Nanobody Mutations at a DUF1330 Protein Interface

An aspartate that follows two glycines in a loop is the landmark of this site on the target, a DUF1330 domain-containing protein. Neighbouring strands, loops and a helical stretch complete the surface facing the binder, a 120-residue nanobody. All structures and binding outcomes here are computed predictions, not laboratory measurements.

Target sequence: MPAYWMARARVNTPDEYKKYAEQVPAILKNHGGKVLARGGDFKIMEGTDHFQRFVIIEFPTMEQGIACFNSEAYQSAAKFRRTDGAGEVEIVMLDGI

Starting nanobody: EVQLVESGGGLVQPGGSLRLSCAASGFTISDRFISWVRQAPGKGLEWIGRIQRSGDAYYNPSLKSLVTISRDNSKNTLYLQMNSLRAEDTATYYCATEGEKYVFGIFEYWGQGTTVTVSS

Predicted complex (target, then binder):
């Protein structure tokens, strides 16, 4: 049963965020992640206009998605996006149907 | 060859306005995500806003009241209108095309920048 990593982000300092973003494709691949949407055109149909980058990643299972997020590789990369003032990221791991 | 060339920078008084231009060549400007980014002296890069292929623009919330991004597809040119400028808006201003959907990188191609100095 697939799972979906849904993320939305506000990128305030692109140079710090880039250090994170450059590492993530290899990390996702190592955990079976498949990009469905990443930073493309979007429309905000309702709600906040705070975020400007949206990502959806499909994982084969919830366990693999959570393992990817909790991996040392991902958590080390995430330090760059967590630098004070770099941006804001919200991530939810969802069960598929 | 993809190129982006910024222009319109210069010296402006506090409270003044300025419109920057970004002329694109080697691609159609409406086919790419394009951002304005600035770098104040001795500081890191700061994202200002982005225009999407659809023409919708989204902004850094801290700058949203000061700036407007637009484009003229017939001239293949992107604009940044800046109002109520302050000394802290002194920076080099770049346009940059964002990476495609296959990479988590933000910016693939950059202009050389145009410098804005806000001083009395």

Numbering is sequential along each chain and follows no antibody scheme. Each round is compared with the parent sequence, the best design up to that point.

Round 1. Q: Gln52Lys and Ser54Arg alter CDR2. Binder Gln52 lies against target Asp41 and Phe42 and hydrogen-bonds to the Phe42 backbone, while the backbone of binder Ser54 bonds to Asp41. Might this variant be expected to bind more poorly? A: Yes, far poorer binding is expected. No reliable complex emerges. Two long cations may crowd the loop despite its negative charge, but their effects cannot be separated.

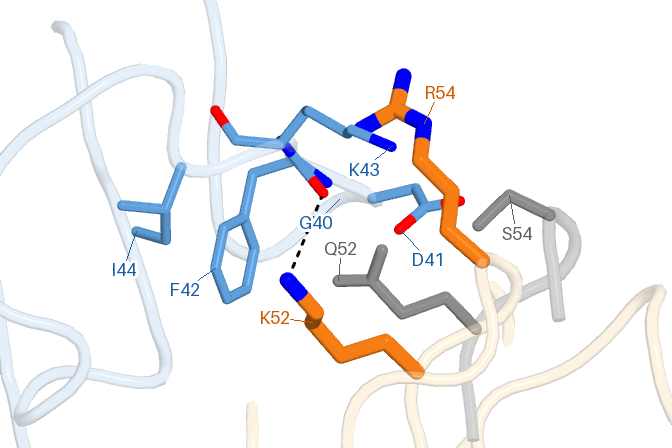
Gln52Lys and Ser54Arg, with old side chains in gray, new ones in orange and target residues Gly40 to Ile44 in blue. Here and below, any dashes link polar atoms that lie close in one sampled model; the text goes by what most predictions agree on, which may be fewer bonds.

Round 2. Q: Tyr58Ile replaces a CDR2 ring resting on target Phe42 and Ile44. What is the impact on predicted binding strength? A: It is about the same, and the parent sequence stays. Isoleucine keeps Phe42 and trades Ile44 for target Gln52, suggesting that a smaller hydrophobic group can pack comparably here.

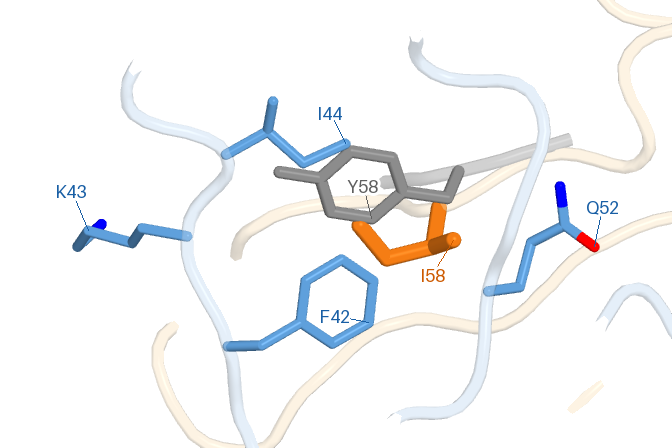
Tyr58Ile beside target Phe42, Lys43, Ile44 and Gln52.

Round 3. Q: Phe107Leu changes a CDR3 residue that sits against target Pro14. Gain, loss or no change? A: A predicted gain, and Leu107 is carried forward. Leucine still meets Pro14, binder Ile106 now reaches target Lys18, and the backbone of binder Phe104 bonds to target Arg53. The smaller side chain may let CDR3 settle closer.

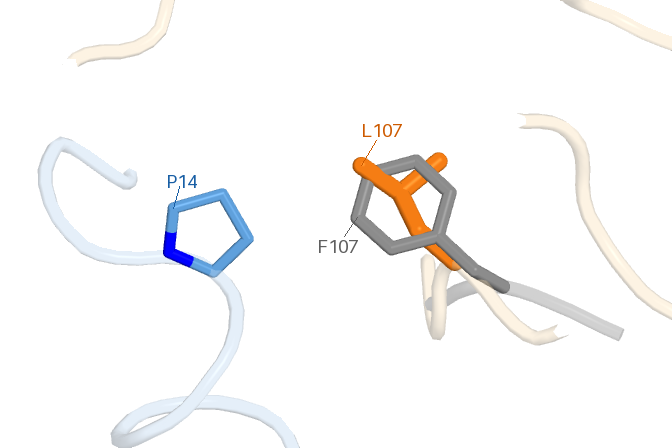
Phe107Leu beside target Pro14.

Round 4. Q: Arg53His and Gly105Glu come together. Binder Arg53 in CDR2 holds target Asp41 by a salt bridge, packing and a backbone hydrogen bond, while Gly105 in CDR3 grazes target Arg53. On a budget for improved binders only, does this pair qualify? A: It doesn't; predicted binding falls steeply. The nanobody cannot be placed with confidence. Histidine probably forfeits the salt bridge, and glutamate may not fit where glycine does; either could be responsible.

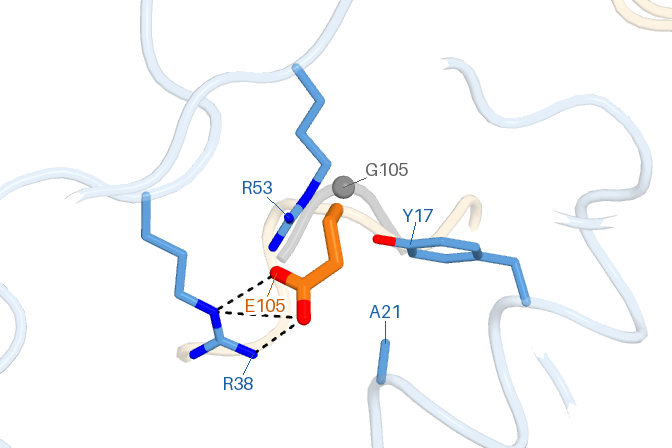
Gly105Glu among target Tyr17, Ala21, Arg38 and Arg53.

Round 5. Q: Val103Pro replaces a CDR3 valine that leans on target Arg38. Might poorer binding be expected? A: No; predicted binding is similar, and the mutation is not kept. Proline only brushes Arg38, binder Phe104 gains target Gly40, and binder Arg53 loses its packing against target Asp41. These small changes may cancel out.

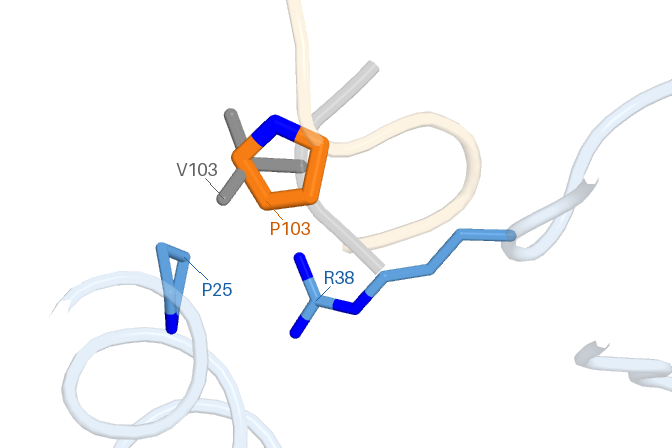
Val103Pro near target Pro25 and Arg38.

Round 6. Q: Arg53Leu replaces the CDR2 arginine paired with target Asp41. How does predicted binding strength respond? A: It decreases sharply. There is no trustworthy pose to inspect. Neither leucine nor histidine offers a dependable positive charge, so both results are consistent with the salt bridge anchoring CDR2.

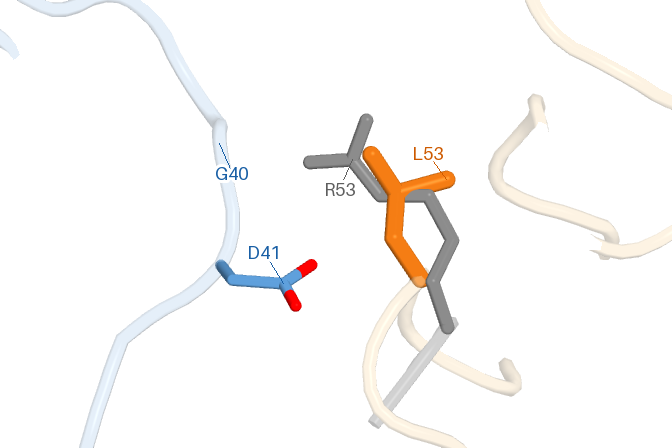
Arg53Leu beside target Gly40 and Asp41.

Round 7. Q: Phe104Tyr adds a hydroxyl to a CDR3 residue that touches target Val24, Pro25 and Arg38 and bonds through its backbone to target Arg53. Gain, loss or no change? A: No real change is predicted, so Phe104 stays. Tyrosine keeps Arg38 and the backbone bond but gives up Val24 and Pro25, which suggests that those contacts are dispensable.

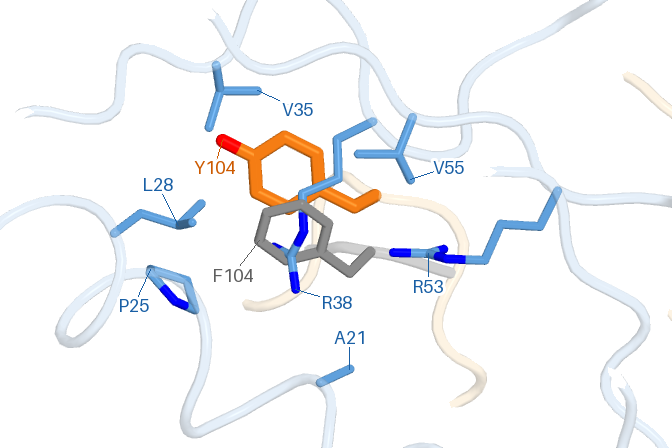
Phe104Tyr among target residues including Ala21, Pro25, Arg38 and Arg53.

Round 8. Q: Glu100Pro and Val103Pro both alter CDR3, where Glu100 has no lasting target contact and Val103 rests on target Arg38. If only improvements are worth funding, does this variant qualify? A: It qualifies; predicted binding rises greatly, and both prolines join the parent sequence. Neither touches the target consistently. Elsewhere, binder Tyr58 and the Tyr59 backbone engage target Gln52, and binder Asn60 hydrogen-bonds to target Asn12. Proline restricts the backbone, so the pair may hold CDR3 in a shape that seats the whole nanobody better. Val103Pro alone is neutral, so Pro100 matters, though it may need its partner.

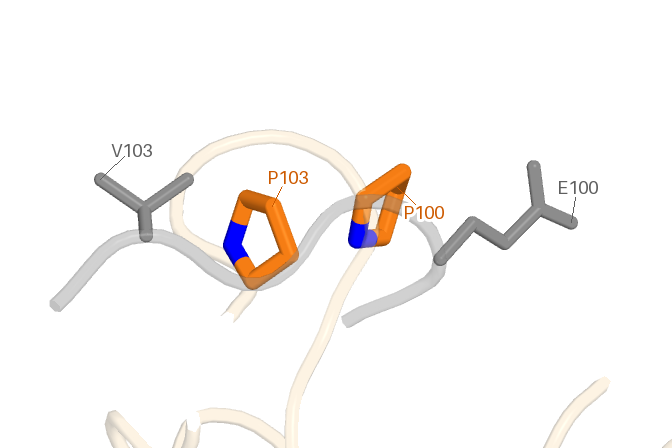
Glu100Pro and Val103Pro, with the old binder laid onto the new pose.

Round 9. Q: Ser54Arg, now alone, changes the CDR2 serine whose backbone bonds to target Asp41. Should weaker binding be expected? A: Yes, much weaker binding is predicted. Arginine keeps that bond and adds a salt bridge to Asp41, but the round 8 contacts with target Gln52 and Asn12 disappear. Accommodating the long side chain seems to cost more than the charge pair returns.

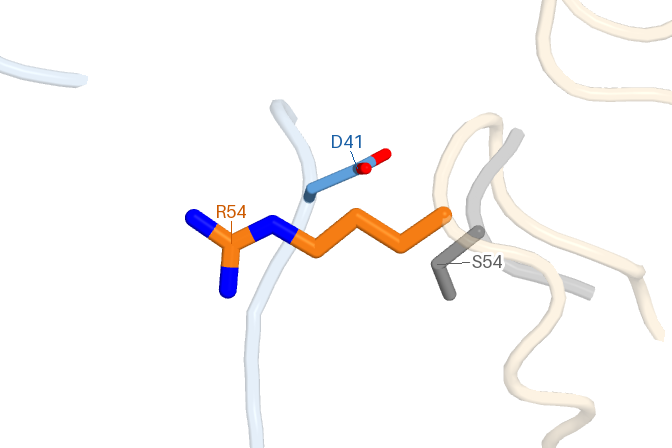
Ser54Arg beside target Asp41.

Round 10. Q: Gln52Val shortens the CDR2 residue that touches target Asp41 and bonds to the backbone of target Phe42. What happens to predicted binding strength? A: It drops a long way. The model finds no convincing arrangement. Valine cannot make the side-chain hydrogen bond, and the lysine variant also fares badly, so the glutamine amide is probably what suits this loop.

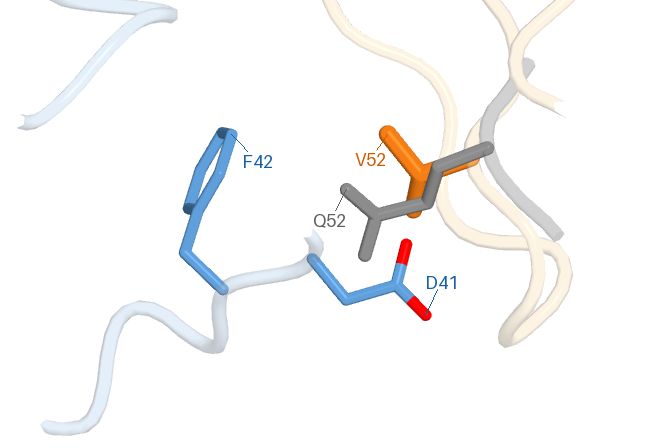
Gln52Val beside target Asp41 and Phe42.

Round 11. Q: Pro103Ala replaces a CDR3 proline with no persistent target contact. Gain, loss or no change? A: A large predicted loss. Alanine skims target Arg38, and the round 8 contacts with target Gln52 and Asn12 vanish. Alongside Pro100, then, Pro103 matters, probably by constraining the loop.

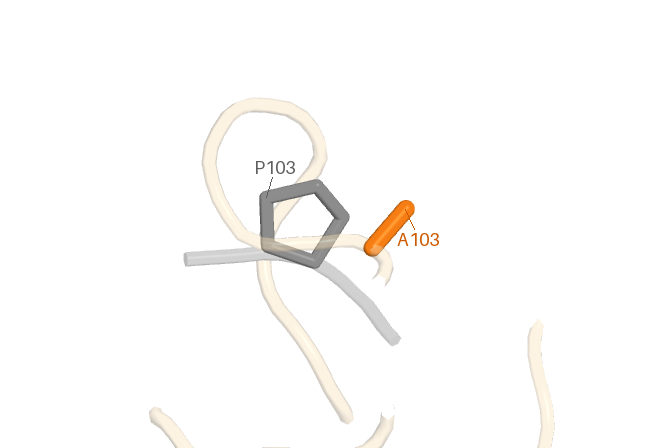
Pro103Ala in close-up.

Round 12. Q: Phe33Ile replaces a CDR1 ring spanning target Gly39, Gly40 and Asp41. Does it earn a place in a budget reserved for better binders? A: It does; predicted binding goes up, and Ile33 is carried forward. Isoleucine touches only Gly40, while binder Arg50 gains bonds to both glycine backbones and contact with target Phe42. Less bulk may give that arginine room to reach the loop.

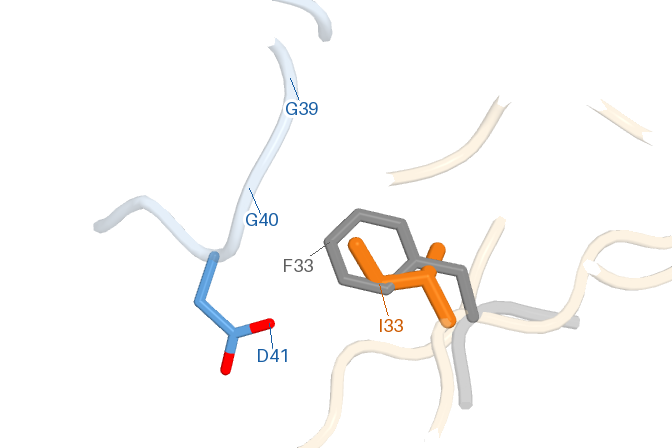
Phe33Ile beside target Gly39, Gly40 and Asp41.

Round 13. Q: Leu107Phe restores the original ring where CDR3 meets target Pro14. Might this variant bind more poorly? A: Yes, far poorer binding is expected. Phenylalanine keeps Pro14 and adds a backbone bond to target Lys18, but target Asn12 loses its packing with binder Trp47 and its bond to Asn60. As in round 3, leucine appears to be the better size.

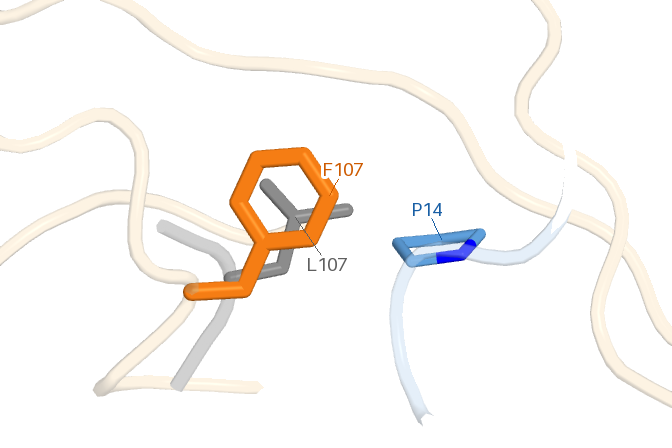
Leu107Phe beside target Pro14.

Round 14. Q: Phe104Glu puts a charge at a CDR3 position that now lies on target Gly39 and Gly40, its backbone bonded to target Arg53. What is the effect on predicted binding strength? A: It is essentially unaffected, and the parent sequence stands. Glutamate keeps the backbone bond and forms a salt bridge with target Arg38, which may offset the lost glycine contacts.

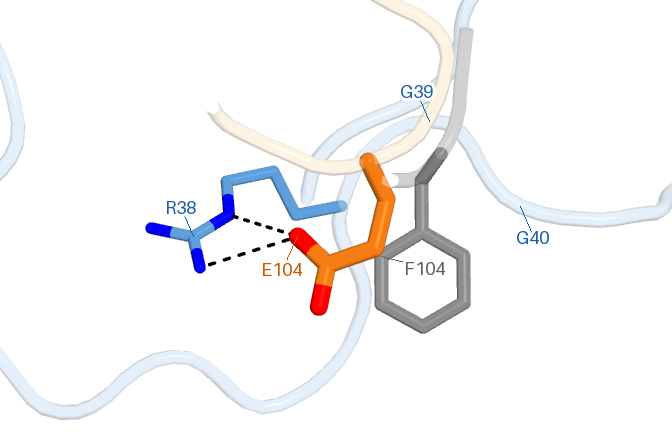
Phe104Glu beside target Arg38, Gly39 and Gly40.

Round 15. Q: Arg50His replaces the CDR2 arginine that bonds to the backbones of target Gly39 and Gly40 and touches Phe42. Gain, loss or no change? A: A predicted loss. Histidine rests on target Gln52 instead, and binder Asn60 releases target Asn12. The ring is probably too short to reach the glycine carbonyls.

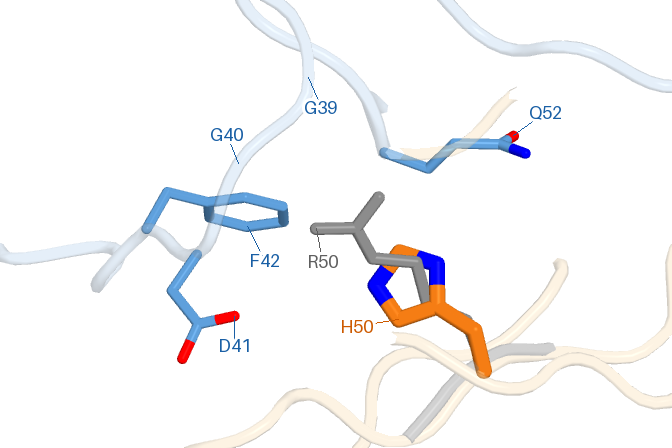
Arg50His near target Gly39 to Phe42 and Gln52.

Round 16. Q: Tyr102Arg changes a CDR3 tyrosine that lies against target Glu22 and bonds to its backbone. With money only for improvements, does it qualify? A: It doesn't; predicted binding falls heavily. Arginine finds no stable partner, the pose shifts, and contacts with target Asn12, Gly40 and Arg53 are lost. The tyrosine may brace CDR3 against the helix in a way that opposite charge cannot.

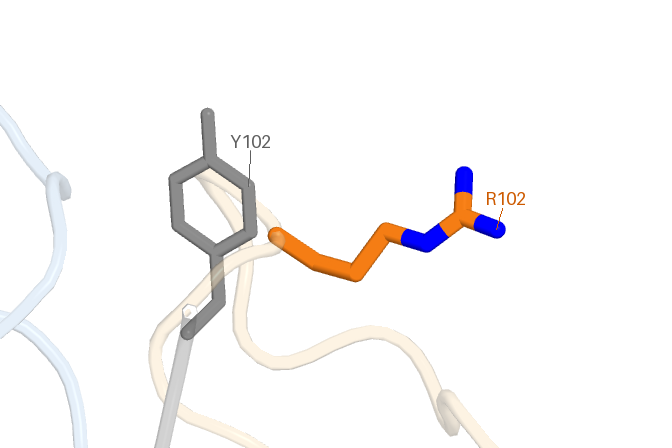
Tyr102Arg, with the old binder laid onto the new pose.

Round 17. Q: Tyr58Trp enlarges the CDR2 ring that touches target Phe42 and Ile44 and bonds to the Ile44 backbone. Might weaker binding be expected? A: Yes, weaker binding is predicted. Tryptophan contacts target Arg10, Phe42 and Gln52 and bonds to the Asp49 backbone, but target Asn12 loses its packing with binder Trp47 and its bond to Asn60. Since isoleucine is tolerated in an earlier parent sequence, excess bulk is a plausible cause.

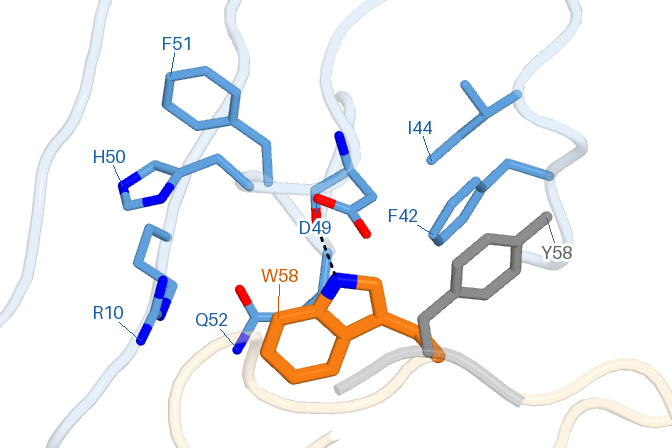
Tyr58Trp among target residues including Arg10, Phe42, Ile44, Asp49 and Gln52.

The best design is that of round 12. It carries Phe33Ile, Glu100Pro, Val103Pro and Phe107Leu, has a confidently modelled interface, and is predicted to bind far better than the start.

Final nanobody: EVQLVESGGGLVQPGGSLRLSCAASGFTISDRIISWVRQAPGKGLEWIGRIQRSGDAYYNPSLKSLVTISRDNSKNTLYLQMNSLRAEDTATYYCATEGPKYPFGILEYWGQGTTVTVSS

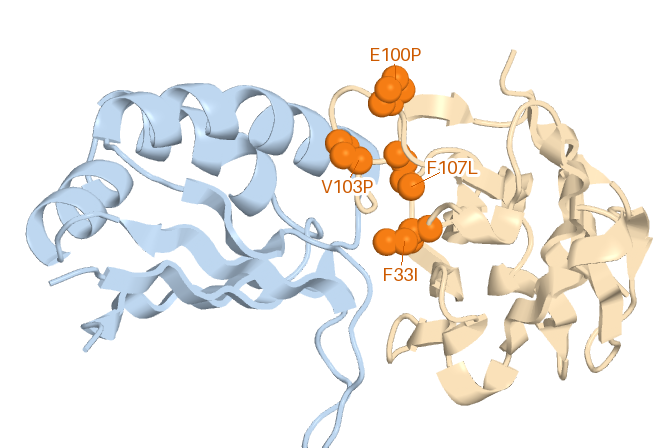
The final complex, with the target in pale blue, the binder in pale orange and side chains that differ from the start as orange spheres.

The predictions favor a binder that grips the target's Gly39 to Phe42 loop with polar side chains: arginine at binder position 53 for the charge of Asp41, and glutamine at 52 and arginine at 50 for the loop's backbone. They favor medium aliphatic residues over phenylalanine at 33 and 107, tyrosine at 102 against the helix, and prolines together at 100 and 103. Position 104 accepts aromatic or acidic side chains, with its backbone bond intact.

The changes to avoid are arginine at binder positions 54 and 102, tryptophan at 58, and alanine in place of Pro103. Each loses the bond from binder Asn60 to target Asn12, which may be a sign of good overall seating. A new local contact is not expected to help if it unsettles the rest of the interface.